# Reading the interface between a nanobody and a PemK/MazF toxin

The target is a bacterial PemK/MazF family toxin from a type II toxin-antitoxin system: MRRIVRGEVWIVDLGYQGKIRPCVVISQEPEDIDRDLRTVAPFTTQPRRSRFEVPLDVPALSREKSVVDAQNLMTTTSSKFLRKVGRLSGVQLDEVCAAARAWLEL

The starting binder is a nanobody of 121 residues: QVQLVESGGALVQPGGSLRLSCAASGFTVSDYLMRWYRQAPGKEREWVAYIFEDGGKTSYEDSVKGRFTISRDDARNTVYLQMNSLKPEDTAVYYCAKDGWGGDGYTPDSWGQGTQVTVSS

Numbering runs sequentially along each chain, without an antibody scheme. The target site combines hydrophobic strand residues (I11, I20, P22, L82) with charged ones (D13, R21, R83), and its loops contribute Q17, G18, T45, L61 and E64. The nanobody meets it with all three binding loops, CDR1 to CDR3, and with framework residue W47.

Every structure and binding outcome here is computed, not measured. Each mutant is built from and compared with the incumbent, the best design so far.

## Around target I20, L61 and R83

The first mutation is L to Y at position 33, where the CDR1 leucine rests against target I20. This variant is predicted to be a weaker binder than the incumbent, so the starting design stays. The mutant cannot be placed reliably on the target, which leaves no contacts to explain the loss; tyrosine may simply be too bulky here.

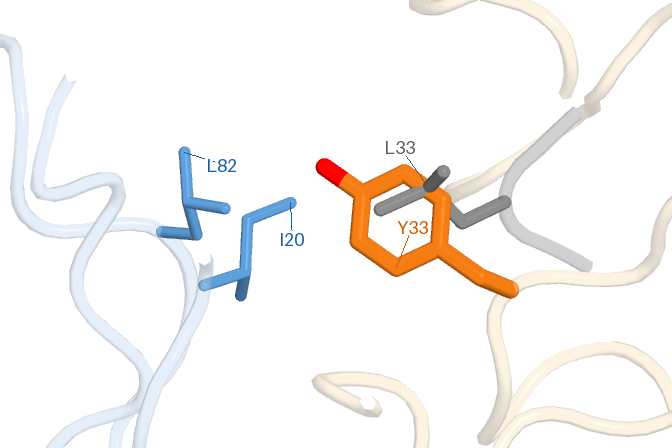
L to Y at position 33 is shown near target I20 and L82, with the old side chain gray, the new one orange and target residues blue. Dashes in these pictures mark polar contacts in a single prediction; the text goes by what most predictions agree on, which may be fewer bonds.

Next comes G to S at position 102, a CDR3 glycine that only grazes target L61. With this mutation, the predicted hold on the target tightens greatly, and the mutant becomes the incumbent. The serine merely brushes target S62 and R63, so its contacts do not explain the gain. Being less flexible than glycine, it may favor a useful loop shape.

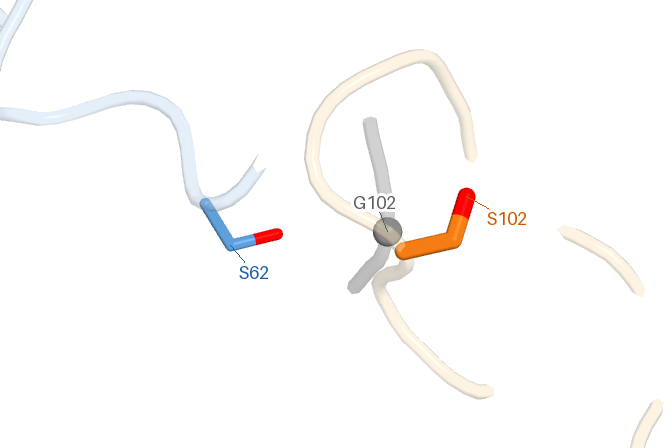
G to S at position 102 is shown beside target S62.

One mutant combines F to I at position 52, K to R at position 57 and G to A at position 103. Binder F52 lies against target L82 and R83, binder K57 against that same leucine, and binder G103 skims target L61, S62 and R63. Predicted binding is greatly diminished, and the incumbent stays. No dependable complex emerges. Losing the broad aromatic face at 52 could matter, but the three effects cannot be separated.

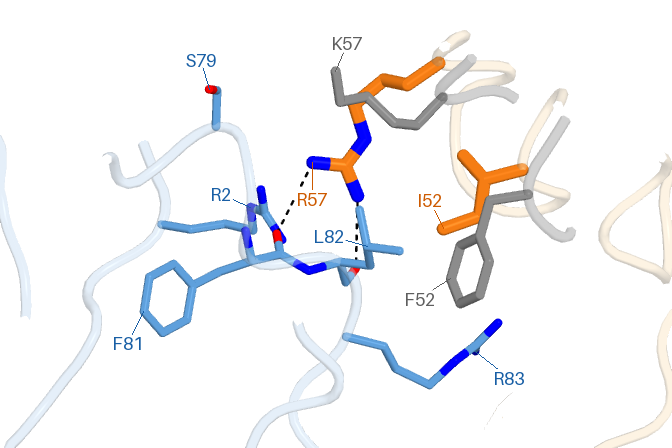
K to R at position 57 and F to I at position 52 appear with target S79, F81, L82 and R83.

## CDR3 and the target loops

The next mutant carries D to E at position 54, W to L at position 101 and G to A at position 103. Beforehand, the aspartate forms a salt bridge with target R83, the tryptophan covers target I11, P22 and L61, and the glycine skims target L61 to R63. The effect on predicted binding is positive, and all three mutations join S102 in the new incumbent.

Binder E54 gives up the salt bridge, and binder L101 packs against target L61 alone. Binder A103, however, rests on target E64 and hydrogen-bonds to it through its own backbone, while the unchanged binder D104 gains hydrogen bonds to target T45. CDR3 may be settling into a better polar fit, although no single mutation can take the credit.

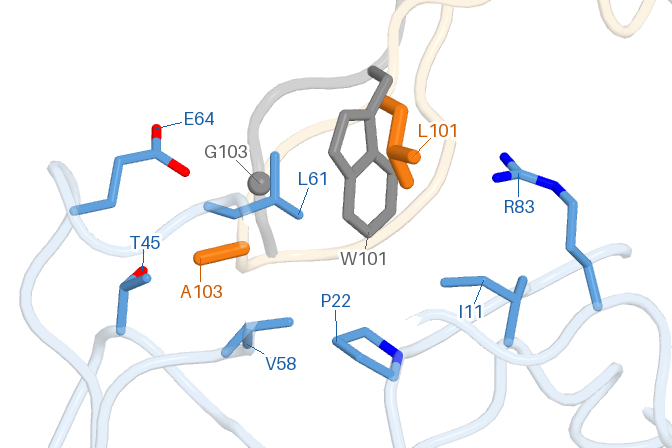
G to A at position 103 and W to L at position 101 appear with target I11, P22, T45, L61 and E64.

Now take L to I at position 101, D to T at position 104 and Y to R at position 106. The leucine contacts target L61, and the aspartate pairs with target R21 and hydrogen-bonds to target T45. The tyrosine lies on target I11 and I20 and hydrogen-bonds to target R83. Where these mutations are made, predicted affinity falls steeply, and none is kept.

Binder I101 has no lasting contact, and binder T104 makes only glancing ones. Binder R106 stays on target I20 but brings a positive charge near target R83. The lost salt bridge and added repulsion probably outweigh new packing by binder A103 on target L61 and S62.

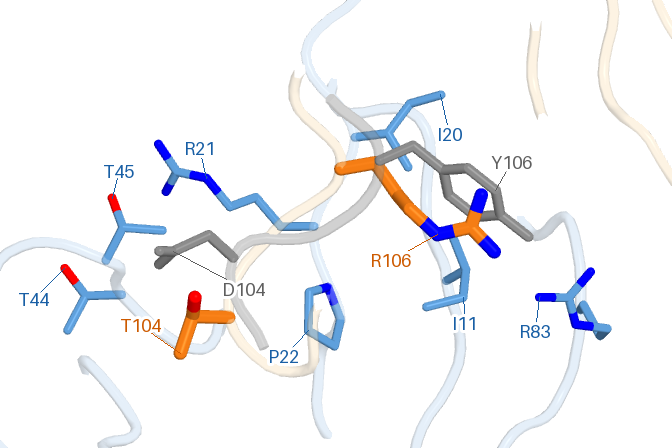
D to T at position 104 and Y to R at position 106 appear with target I11, I20, R21, T45 and R83.

S to T at position 102 alters a serine that lightly touches target L61 and E64. This variant is predicted to bind about as well as the incumbent, which keeps its serine. Threonine makes the same light contacts, suggesting that its extra methyl group has room but little to do.

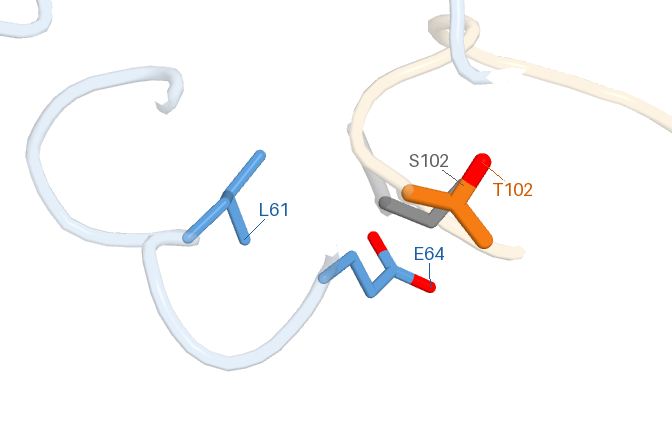
S to T at position 102 is shown with target L61 and E64.

## CDR2, CDR3 and the charged strand residues

Y to R at position 50 replaces a CDR2 tyrosine that hydrogen-bonds to target D13 and lies against target D13 and I20. With arginine, the modelled hold loosens greatly, and the tyrosine stays. No trustworthy placement is found. Although arginine could in principle pair with the aspartate, it may lack the shape that lets a rigid ring serve both neighbors.

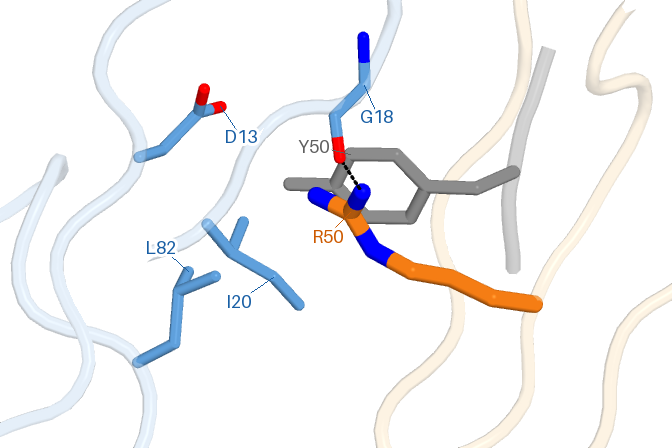
Y to R at position 50 is shown with target D13, G18, I20 and L82.

Here E to D at position 53, A to G at position 103 and T to R at position 107 are examined. The glutamate pairs with target R83, the alanine engages target E64, and the threonine has no regular partner. Predicted binding is diminished, so the incumbent stands.

Binder D53 keeps the salt bridge and binder R107 hydrogen-bonds to target T45, but the nanobody shifts. Binder G103 lets go of target E64, binder L101 leaves target L61, and binder D104 loses backbone-mediated hydrogen bonds with target R21 and T45. A more flexible loop is one plausible cause, though the new arginine could also displace it.

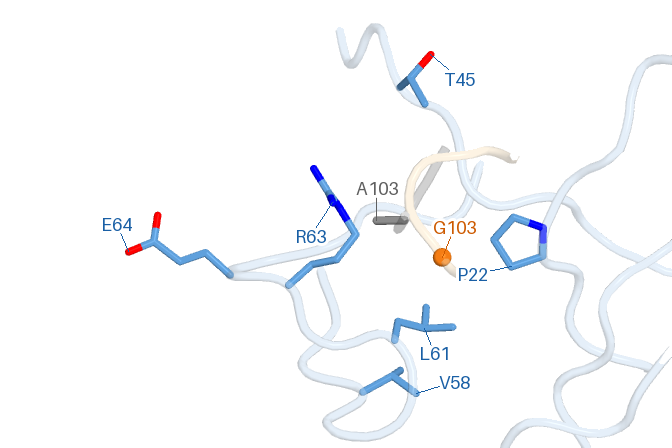
A to G at position 103 is shown with target P22, T45, L61 and E64.

Another mutant joins S to R at position 59, L to F at position 101 and D to A at position 104. The serine grazes target D13, the leucine meets target L61, and the aspartate bonds to target R21 and T45. The computed effect on binding is strongly negative, and the set is dropped. Binder R59 hydrogen-bonds to the backbone of target S79, and binder F101 finds target I11. These contacts probably cannot repay the loss at 104, where alanine's side chain offers neither charge nor hydrogen bonds.

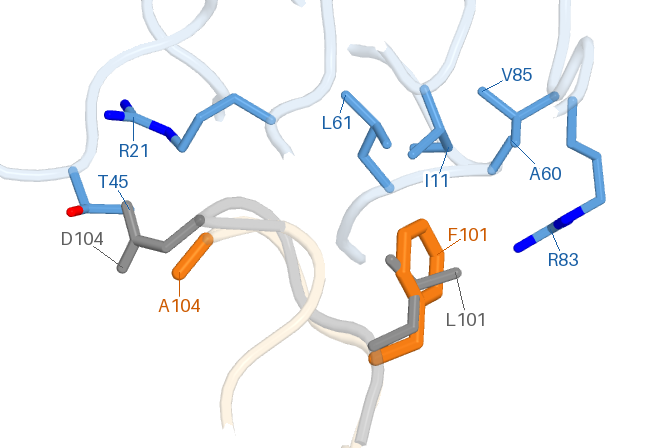
D to A at position 104 and L to F at position 101 appear with target I11, R21, T45 and L61.

Consider S to Y at position 102, D to E at position 104 and Y to D at position 106. In the incumbent, the serine brushes target L61 and E64, the aspartate holds target R21 and T45, and the tyrosine contacts target I11, I20 and R83. With these mutations, predicted affinity drops sharply, and the incumbent remains.

Binder Y102 reaches target I11, and binder D106 forms salt bridges with target K19 and R21. Yet binder E104 scarcely meets target T45, and binder L101 loses target L61. Keeping the charge at 104 evidently does not guarantee its contacts, perhaps because glutamate is too long or because the new aspartate competes for the arginine.

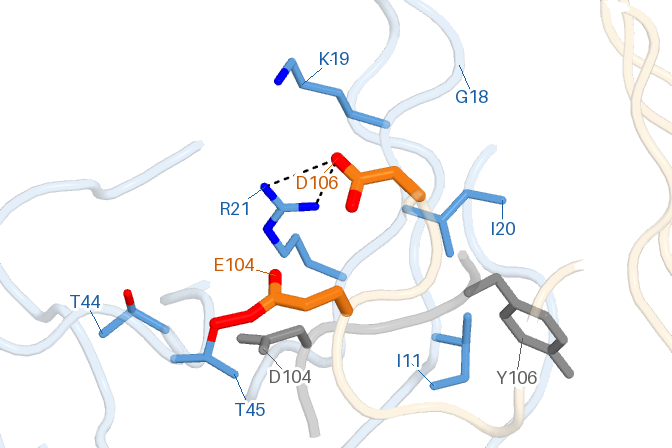
D to E at position 104 and Y to D at position 106 appear with target I11, K19, I20, R21 and T45.

## From target G18 and D13 to the T45 loop

R to Y at position 35 comes with E to R at position 54 and S to N at position 59. Binder R35 hydrogen-bonds to the backbone of target G18, whereas the glutamate only skims target L82 and R83, and the serine target D13. This variant is predicted to be a far weaker binder than the incumbent and is set aside. Its binding geometry is uncertain, so a lost backbone bond and repulsion between binder R54 and target R83 are only candidate explanations.

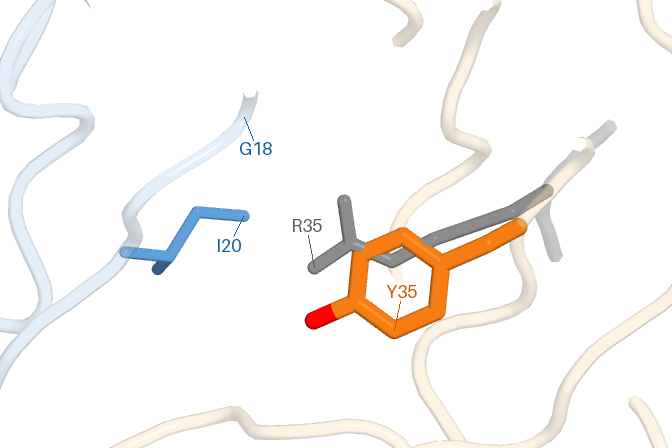
R to Y at position 35 is shown with target G18 and I20.

S to A at position 59 removes the hydroxyl from that same serine at the edge of target D13. With alanine, the predicted hold is essentially unchanged, and the incumbent keeps serine. The faint contact persists, which suggests that the hydroxyl contributes little in this design.

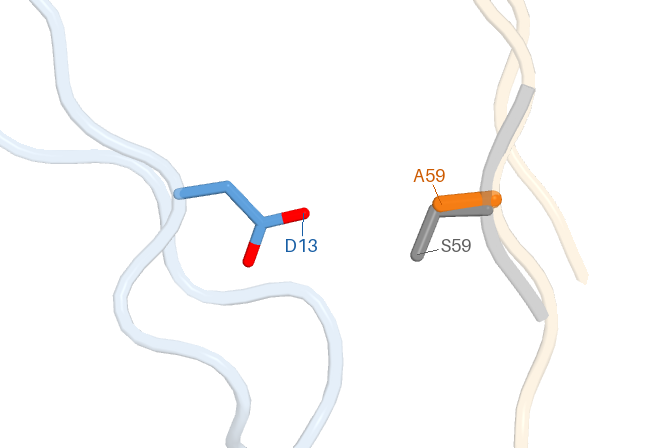
S to A at position 59 is shown beside target D13.

D to W at position 104 is examined alone, replacing the aspartate that links target R21 and T45. Predicted binding is diminished, so the aspartate stays. Tryptophan spreads over target F43, T44, T45, R63 and S66, but the salt bridge and hydrogen bonds disappear, and binder L101 comes off target L61. Broad packing seems an incomplete substitute for well-matched polar chemistry.

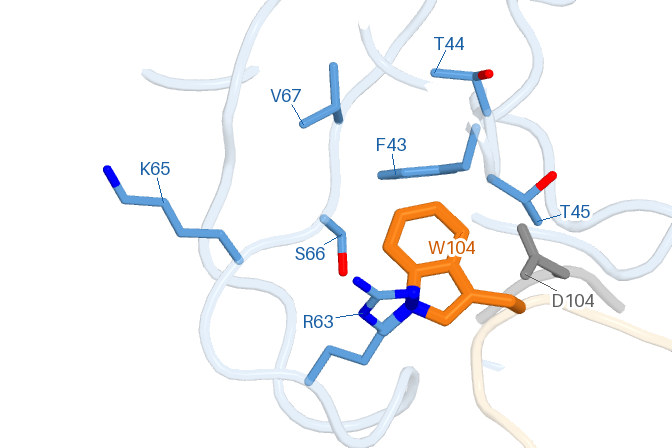
D to W at position 104 is shown with target F43, T44, T45, R63 and S66.

The following mutant has K to L at position 57, S to T at position 102 and A to L at position 103. The lysine lies along target L82 and hydrogen-bonds to the backbone of target S79. The serine grazes target L61 and E64, and the alanine engages target E64. The effect on predicted binding is negative, and nothing is carried forward.

Binder L57 hardly reaches target L82, binder T102 has no stable contact, and binder L103 sits on target S62 instead. Binder L101 also loses target L61, and binder D104 its bond to the backbone of target T45. Since threonine alone is tolerated at 102, the likelier causes are bulk at 103 or loss of the lysine.

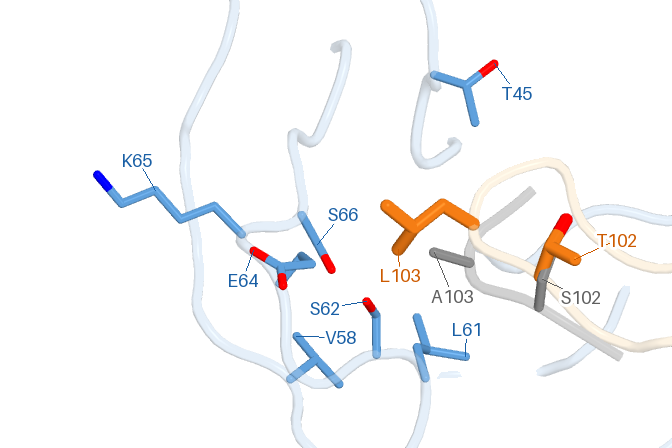
A to L at position 103 and S to T at position 102 appear with target T45, L61, S62 and E64.

## Around target D13, G18 and E64

Y to N at position 50 puts a short amide in place of the ring that contacts target D13 and I20. Where this mutation is made, predicted affinity falls a long way, and the tyrosine is retained. There is no reliable complex to inspect. Asparagine can form hydrogen bonds, but it may be too short to reach the aspartate or cover the isoleucine.

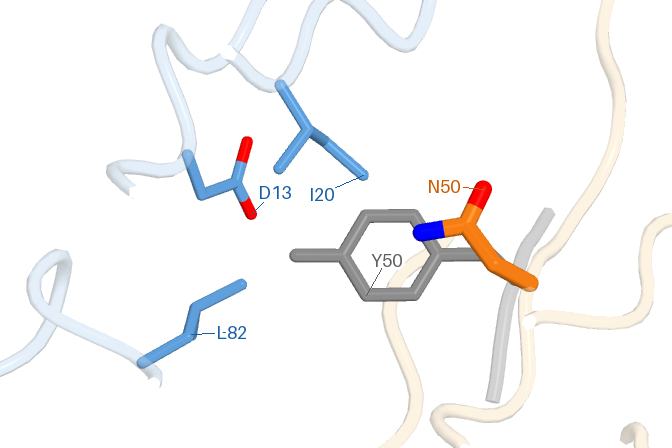
Y to N at position 50 is shown with target D13, I20 and L82.

Y to H at position 50 offers target D13 and I20 a smaller ring. This variant is predicted to be a weaker binder than the incumbent and is not kept. Histidine rests on target G18 and I20 but does not bond to target D13. Elsewhere, binder L33 and F52 gain packing while binder K57 loses it. The penalty is milder than with arginine or asparagine, suggesting that a ring does part of tyrosine's job and the hydroxyl adds to it.

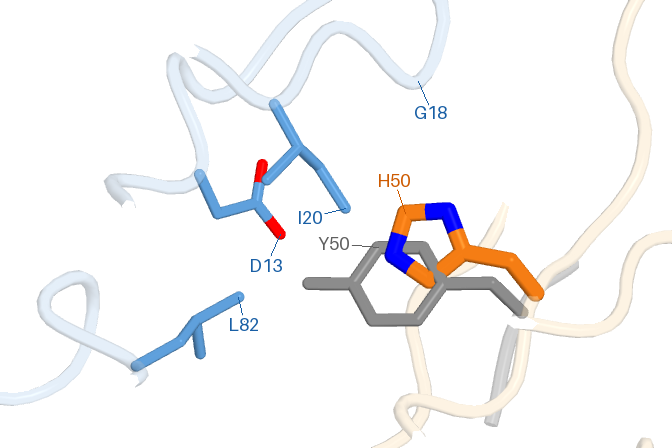
Y to H at position 50 is shown with target D13, G18, I20 and L82.

R to T at position 35 is combined with S to T at position 59 and A to H at position 103. The arginine bonds to the backbone of target G18, the serine brushes target D13, and the alanine sits against target E64. With these mutations, the predicted hold loosens greatly, and the incumbent stays. No credible arrangement is available to explain why. Threonine may be too short at 35, or histidine too large at 103.

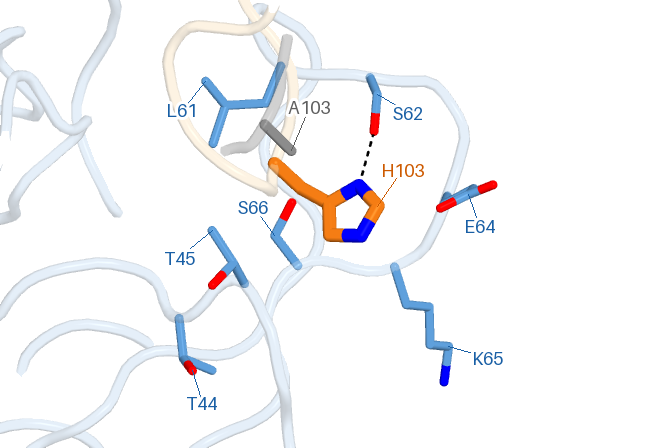
A to H at position 103 is shown with target T45, L61, S62 and E64.

## The whole interface

The best design carries D to E at position 54, W to L at position 101, G to S at position 102 and G to A at position 103. It is predicted to bind far better than the start, and its interface is modelled with confidence.

Its sequence is: QVQLVESGGALVQPGGSLRLSCAASGFTVSDYLMRWYRQAPGKEREWVAYIFEEGGKTSYEDSVKGRFTISRDDARNTVYLQMNSLKPEDTAVYYCAKDGLSADGYTPDSWGQGTQVTVSS

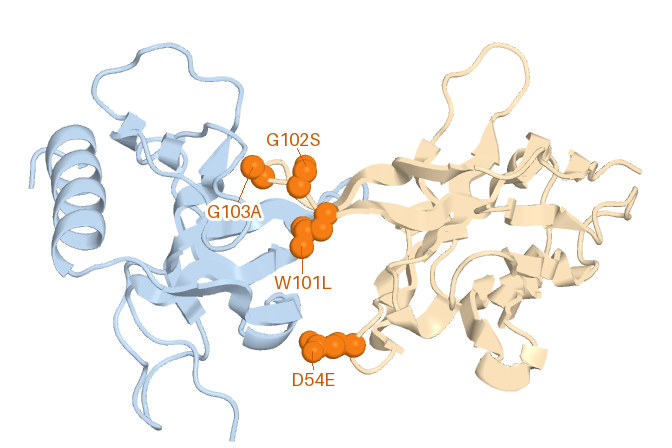
The whole final complex is shown with the target pale blue, the binder pale orange and side chains that differ from the start as orange spheres.

The predictions favor tyrosine at binder position 50, spanning target D13 and I20, and aspartate at 104, joining target R21 and T45. Single mutations support both choices. They also favor serine over glycine at 102, with threonine doing about as well, probably for reasons of loop shape. Position 59 accepts serine or alanine.

The remaining preferences are less certain, because they rest on combined mutations and modelled contacts. In CDR3, they point to leucine at 101 against target L61, a small alanine at 103 beside target E64, and tyrosine at 106 across target I11, I20 and R83. Elsewhere, binder R35 and K57 supply long hydrogen-bond donors to the target backbone, binder F52 lays a ring on target L82 and R83, and binder E53 balances the charge of that arginine. Binder W47 covers target Q17 and G18 but is never varied.

The predictions argue against tyrosine at 33 and against trading the polar contacts at 50 or 104 for packing alone. More tentatively, they disfavor replacing binder R35, putting glycine or a bulky residue at 103, and bringing positive charge close to target R83.